# A nanobody against the small subunit of glycerol dehydratase reactivation factor

Target, from Fusobacteriaceae: MDNRPNITLFCSDNIDREYINEILWGIEEEEIPYLLKIVPSKEVVKENYVSGTLEIGIGVLENGDALLTTRKYDKEYIQKANIFVEKNKLRDLGSNGARLVKGLPLR

Starting nanobody, numbered sequentially like the target: QVQLVESGGGLVQAGGSLRLSCAASGLTFSDGSSGWFRQAPGKEREFVAAISITGRTKYADSVKGRFTISRDNSKNTQYLQMNSLKPEDTAVYYCAANYEGWYSPGGEFDYWGQGTQVTVSS

Here is the predicted structure of the unmutated complex.
Amino acid sequence: MDNRPNITLFCSDNIDREYINEILWGIEEEEIPYLLKIVPSKEVVKENYVSGTLEIGIGVLENGDALLTTRKYDKEYIQKANIFVEKNKLRDLGSNGARLVKGLPLR
Amino acid sequence: QVQLVESGGGLVQAGGSLRLSCAASGLTFSDGSSGWFRQAPGKEREFVAAISITGRTKYADSVKGRFTISRDNSKNTQYLQMNSLKPEDTAVYYCAANYEGWYSPGGEFDYWGQGTQVTVSS
């Protein structure tokens, strides 16, 4: 099985999946493979979702913040959106993750 | 251990309908991508339909408008509703699924059922 996702998304297990659906849809529209992992909230740290060969990742924290980053980015995130109060930004956050994989301009 | 079991195949006249079912154990359809493929005698296995984690669907051009993929989460079962069947739809139909959490746009799947025969007569 050659399972090499281009994006790994770690989501805190207190978050209902319905709240991240727009993020996932944004990635799917760009036709980029991803792997979603539901994990305990303390495991949603940058070191986990952008580790090893995983260059681009998204962490959805216990408080609902979705953080898009790359492994080598020198700050905590490139883009942030809260899944509860910034619902209108979630599709673009997912799409931008895929666009980083493709080398395209961010939205 | 993942098992996918297809049912609902059979013999049907052209213009008729069939509903295929695929029951899963060892994985949950709603947590990942899944789909249907078919293989006619002497031909390569071909993509028919898929449904993603978010519920987005894709269909082969040859079946668009006639076939519908869906899921019933309470039964952990996916379905293929096949309407307006043609003799060229005759094939063994296979259920396929990925690991939980996976989305693959290329239609590659980790797990496969044994297949169910659909025969469409003139």

All structures and binding outcomes here are computer predictions, not measurements.

## CDR3 along the target's strand

Should the binder with W102L and Y103H bind worse than the starting design, our first incumbent? Yes, it is predicted to bind worse. W102 lies against target N3, R4, P5 and L35, whereas leucine reaches only N3. H103 keeps the backbone pairing with target Y34 but loses tyrosine's contact with I32 and hydrogen bond to the E28 backbone. Binder R56 gains a salt bridge to target E29, apparently too little compensation here.

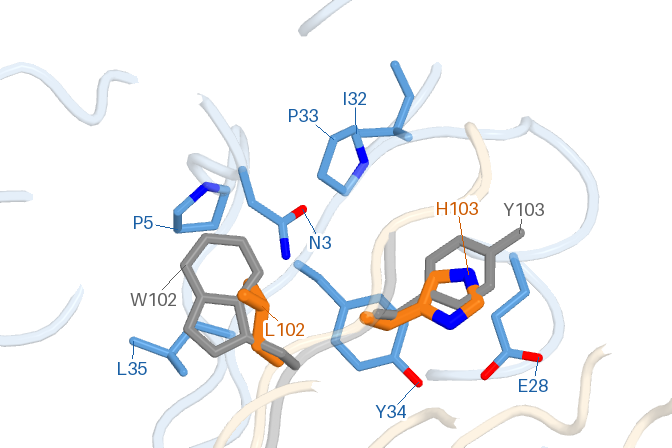
Y103H and W102L near target N3, E28 and Y34, with old side chains gray, new ones orange and target residues blue. In every panel, a dashed line is a polar contact in that particular model; the text goes by what most predictions agree on, which may be fewer bonds.

Does the variant with E100V and Y103F retain less affinity than the incumbent? Yes, it is predicted to retain less. The binder shifts: V100 meets target P33, but F103, lacking tyrosine's hydroxyl, makes no lasting contact. Binder G101 also loses its backbone hydrogen bond to target L36. Losing these strand pairings probably outweighs the new contacts made by CDR2.

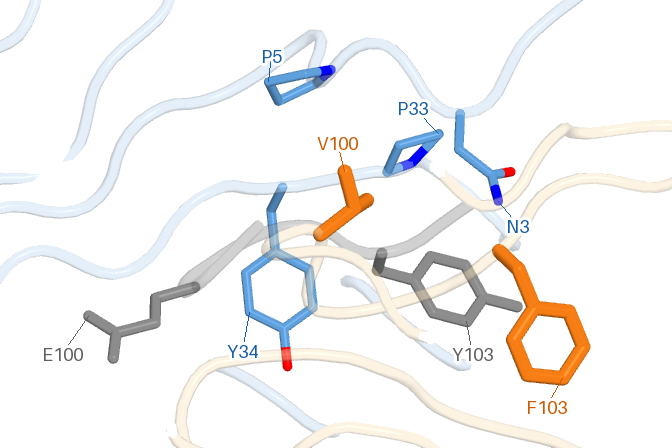
Y103F and E100V near target P33 and Y34, with the old binder laid onto the new pose.

## CDR2 and CDR3 around the helix and strand

How would I53Y with G101F change the interaction? It would weaken it greatly in the prediction, leaving no reliable pose. In the incumbent, I53 in CDR2 rests on target Y34, and G101 bonds to the L36 backbone. Two added rings may crowd this surface, though neither change is tested alone.

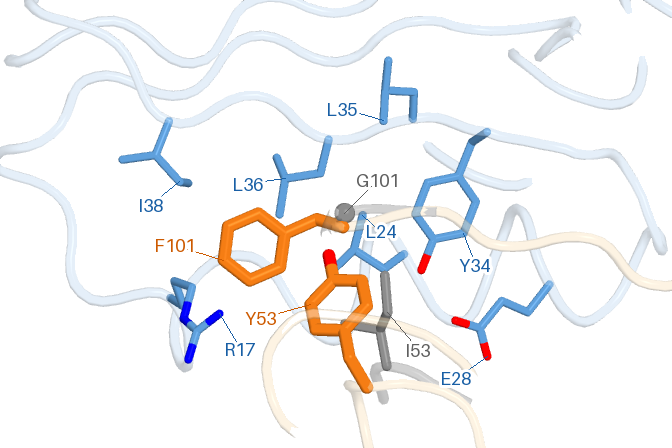
G101F and I53Y near target Y34, L35 and L36.

Does T54Y with E100V help or harm binding? It harms predicted binding severely, and the binder cannot be placed with confidence. T54 nestles among target N21, L24, W25 and E28 on a helix, hydrogen bonding to E28, while E100 only grazes target L35. Tyrosine is plausibly too large for threonine's niche.

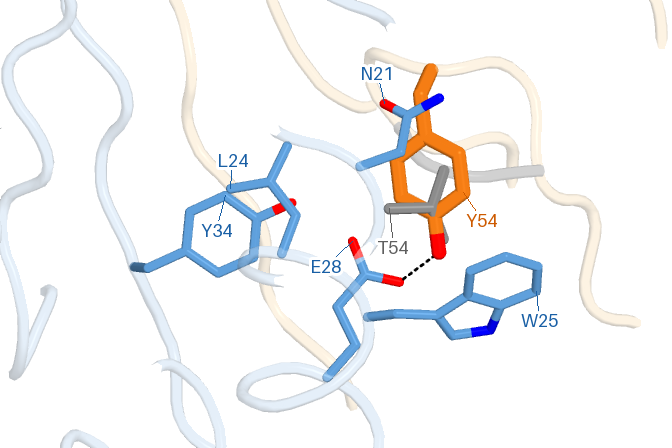
T54Y beside target N21, L24, W25 and E28.

Should a variant carrying R56H, Y99R, Y103H and G106N bind worse than the incumbent? No, it is expected to bind better, and it becomes the incumbent. Y99 has no stable partner, but R99 forms a salt bridge with target D2, a possible source of the gain. H56 keeps target W25 while giving up E28 and E29. H103 again touches less than tyrosine but preserves the Y34 backbone pairing, and N106, like the glycine before it, makes no lasting contact.

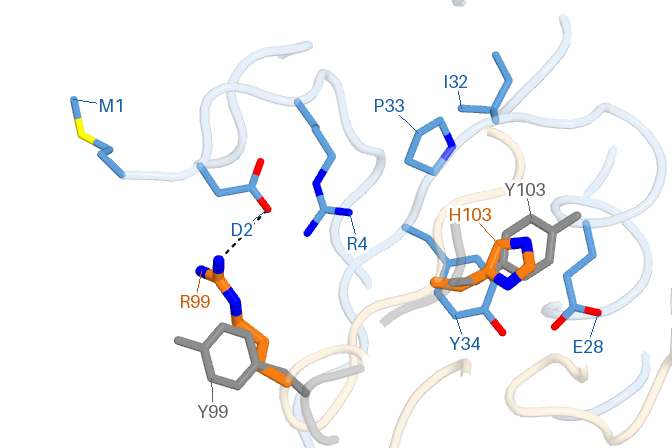
Y103H and Y99R near target D2, E28 and Y34.

## CDR3 at the target's N-terminus

Do W102L and S104N leave the binder with less affinity than the incumbent? No, it is predicted to hold more, and both changes are kept. Leucine trades tryptophan's contacts with target D2, R4 and L35 for N3 and P5. S104 only brushes target P33, whereas N104 rests on it and hydrogen bonds to N3, as binder N98 and D110 now do too. This polar network may explain why W102L fares differently than in the first round.

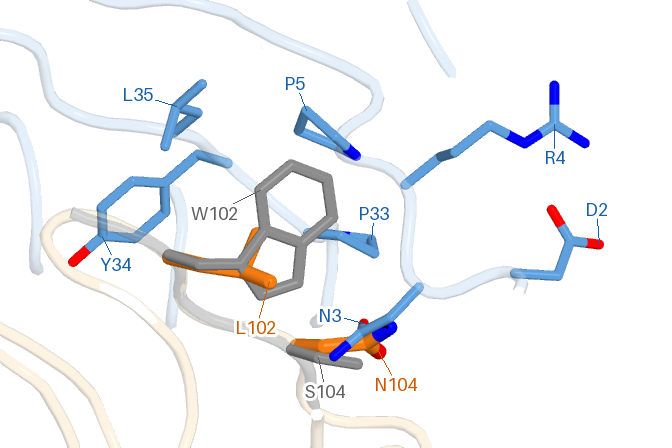
W102L and S104N near target N3, P5 and P33.

## The CDR2 contacts and their neighbors

How would S52G with T54S change the interaction? It would strengthen it, by prediction, so this pair is carried forward. G52 gives up serine's hydrogen bond to target E28. S54 loses packing against N21 and E28 but keeps its hydrogen bonds to E28. Smaller side chains may let the loop settle closer: the binder's I53 backbone now bonds to E28, its H56 leans on E28, and its D31 forms a salt bridge with target R17.

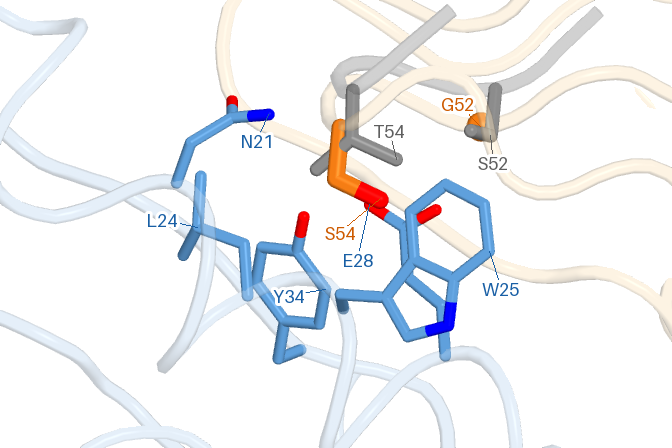
T54S and S52G near target L24, W25 and E28.

Do S30T, I53L, N98S and G101D together help or harm? They do great harm to predicted binding, and no dependable pose emerges. The incumbent uses S30 and I53 to engage target R17, N98 to bond to N3, and G101 to pair with L36. Aspartate beside a nonpolar leucine could be costly, but the changes cannot be separated.

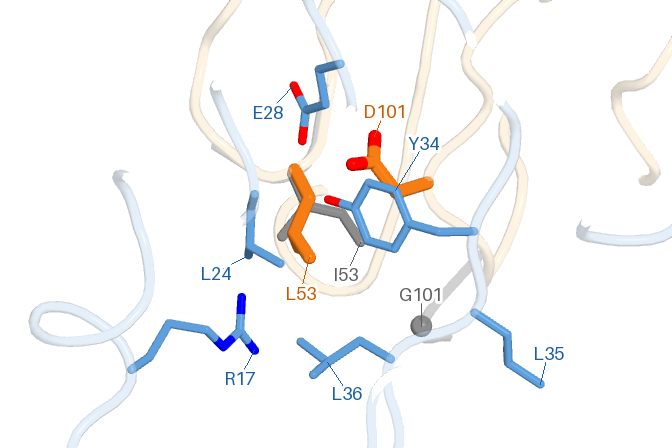
I53L and G101D near target R17, Y34 and L36, with the variant laid onto the earlier design's pose.

Should the binder with I53L and D110S bind worse than the incumbent? Yes, in the model it does. L53 keeps target Y34 and reaches L36, but swaps packing on R17 for a backbone hydrogen bond. S110 loses aspartate's bond to target N3. The binder also loses D31's salt bridge, N98's bond to N3 and L102's contact with target P5, suggesting that both edges of the interface loosen.

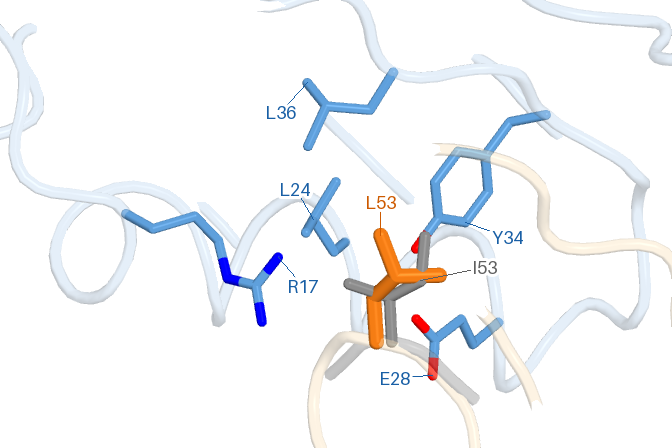
I53L near target R17, Y34 and L36.

Does a variant with I53R, S54Q, E100V and F109L retain less affinity? Yes, far less is predicted, with no trustworthy pose. E100 and F109 hardly meet the target, while I53 and S54 sit against it and both bond to its E28. Longer side chains there may not fit, and R53 would bring a positive charge near target R17.

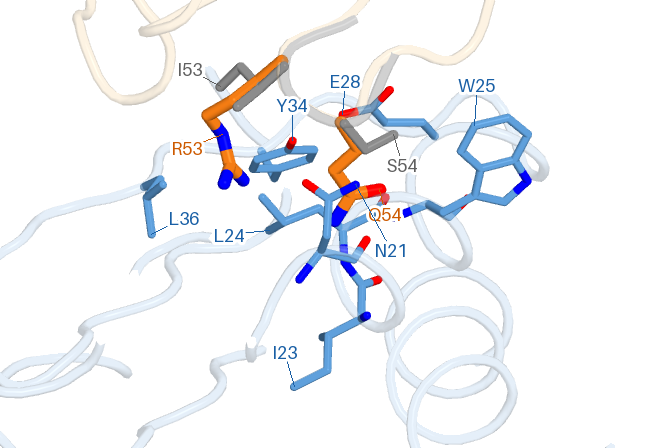
I53R and S54Q near target L24, W25, E28 and Y34, with the variant laid onto the earlier design's pose.

## The CDR3 tip and the surrounding loops

How would G52Y, G101S, N106D and F109L change the interaction? They are expected to weaken it greatly. Y52 presses on target E28, and S101 keeps the L36 backbone bond while adding packing. However, D106 loses the hydrogen bond that N106 by now makes to the target's E31 backbone, perhaps through charge repulsion. L109 loses a faint contact with target N3, binder N98 releases N3, and binder H56 leaves target E28 and E29.

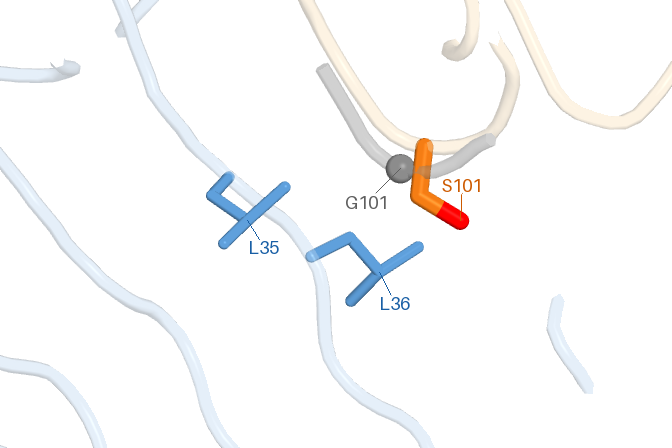
G101S beside target L35 and L36.

Does G101S with L102I help or harm? It harms predicted binding badly. S101 adds a hydrogen bond to the target's L36 backbone, but I102 leaves P5 and only skims Y34 and L35. Binder E108 also loses its backbone bond to target N3. Replacing flexible glycine and branching the next side chain nearer the backbone may distort the loop.

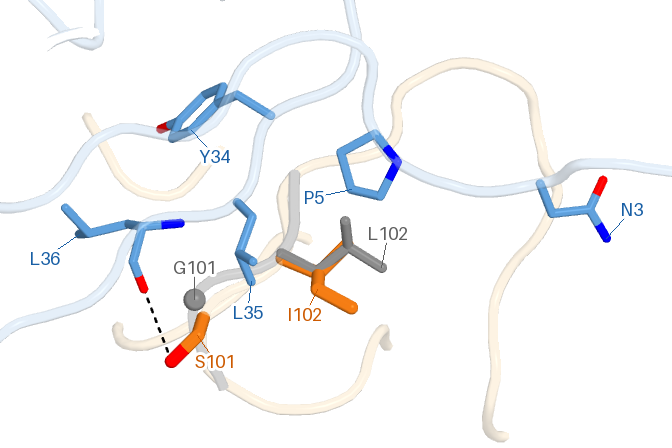
G101S and L102I near target P5, L35 and L36.

Should restoring two starting residues, through S54T and H103Y, make binding worse? No, it is predicted to stay about the same, and the incumbent remains. T54 regains packing on target N21 and E28, and Y103 adds E31, I32 and a hydrogen bond to the E28 backbone. The extra contacts bring no clear gain, perhaps because both versions already bond to E28 and pair with Y34.

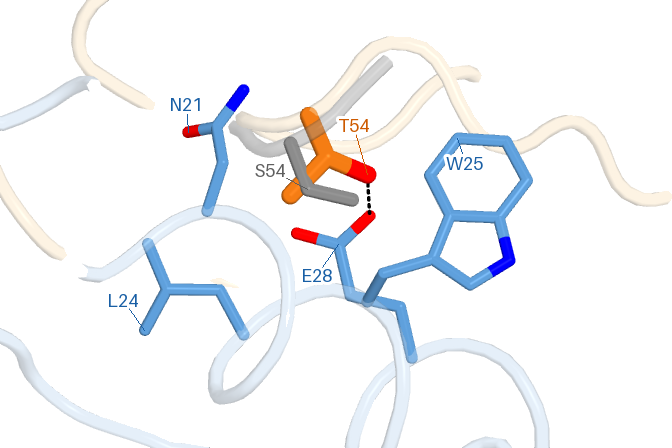
S54T beside target N21, L24, W25 and E28.

Does the variant with S30G and G101L retain less affinity than the incumbent? Yes, less is predicted. G30 in CDR1 loses the backbone hydrogen bond to target R17, possibly because glycine loosens the loop. L101 keeps its backbone bond to target L36 and adds packing, so the contacts show no fault at that position.

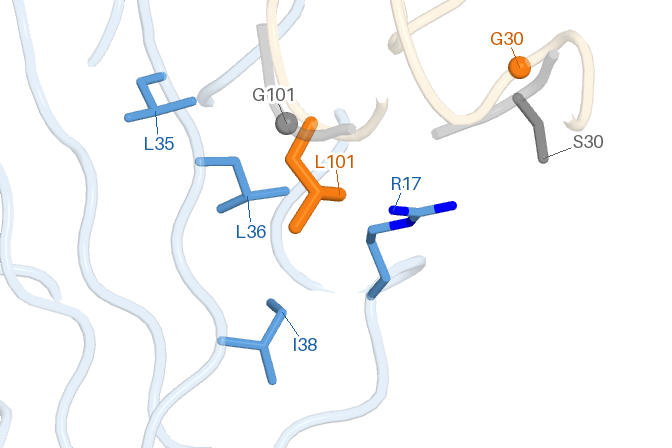
G101L and S30G near target R17 and L36.

How would L102V with H103K change the interaction? It would weaken it sharply in the model, which finds no convincing pose. Valine may be too short to reach target P5 as leucine does, and lysine lacks the flat ring that H103 lays against target E28 and Y34.

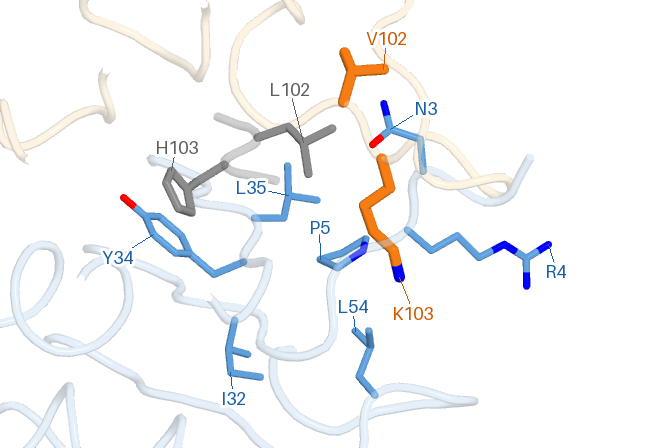
H103K and L102V near target P5 and Y34, with the variant laid onto the earlier design's pose.

Do S30Y, G101D, L102G and F109S help or harm? They harm predicted binding greatly, and the pose is uncertain. The first three alter the binder's contact points with target R17, L36 and P5, while F109 only grazes N3. Stripping away leucine's side chain and putting a charge beside L36 are plausible causes.

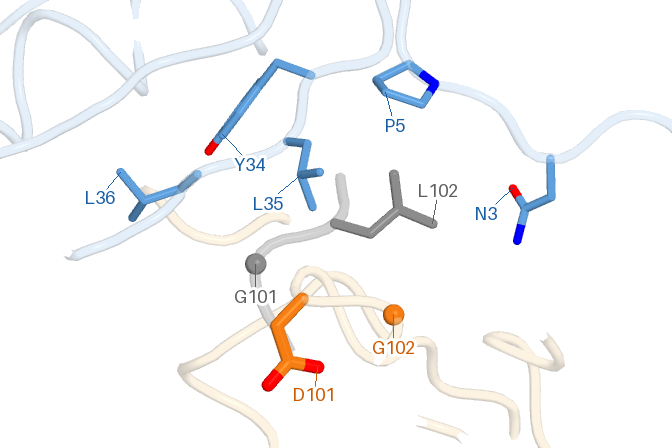
L102G and G101D near target P5 and L36, with the variant laid onto the earlier design's pose.

## The whole interface

The best design comes from the seventh round and carries S52G, T54S, R56H, Y99R, W102L, Y103H, S104N and G106N. It is predicted to bind far better than the start, with a confidently modelled interface.

Its sequence: QVQLVESGGGLVQAGGSLRLSCAASGLTFSDGSSGWFRQAPGKEREFVAAIGISGHTKYADSVKGRFTISRDNSKNTQYLQMNSLKPEDTAVYYCAANREGLHNPNGEFDYWGQGTQVTVSS

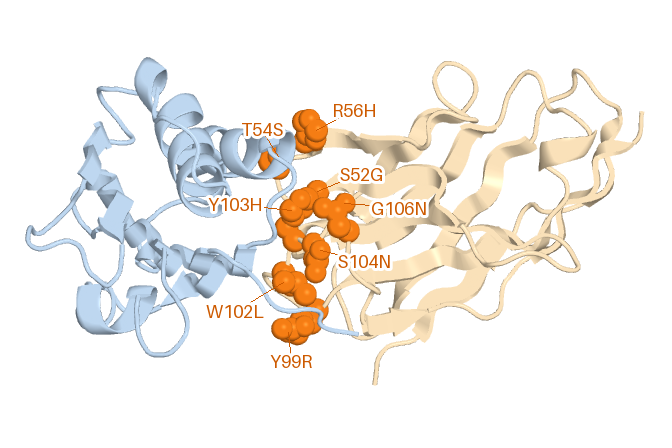
The final complex, with the target pale blue, the binder pale orange and side chains that differ from the start as orange spheres.

The predictions favor a CDR3 that pairs its backbone with the target's strand: G101 with L36, and histidine or tyrosine at 103 with Y34. They favor L102 against target P5, together with polar N98, N104 and D110 around target N3, and neutral N106 at the target's E31 backbone. R99's salt bridge is absent from the final interface, so its value is uncertain.

In CDR2, the predictions favor a small residue at 52, I53 on target R17 and Y34, and serine or threonine at 54 bonding to target E28. Binder H56 covers target W25, and binder K58 pairs with target E31. In CDR1, S30 and D31 hold target R17.

Because changes always come in groups, the cautions are tentative. The predictions disfavor bulky residues at binder positions 52 to 54, replacing G101, isoleucine, valine or glycine at 102, and phenylalanine or lysine at 103. They also disfavor giving up the hydrogen bonds to target N3 and R17.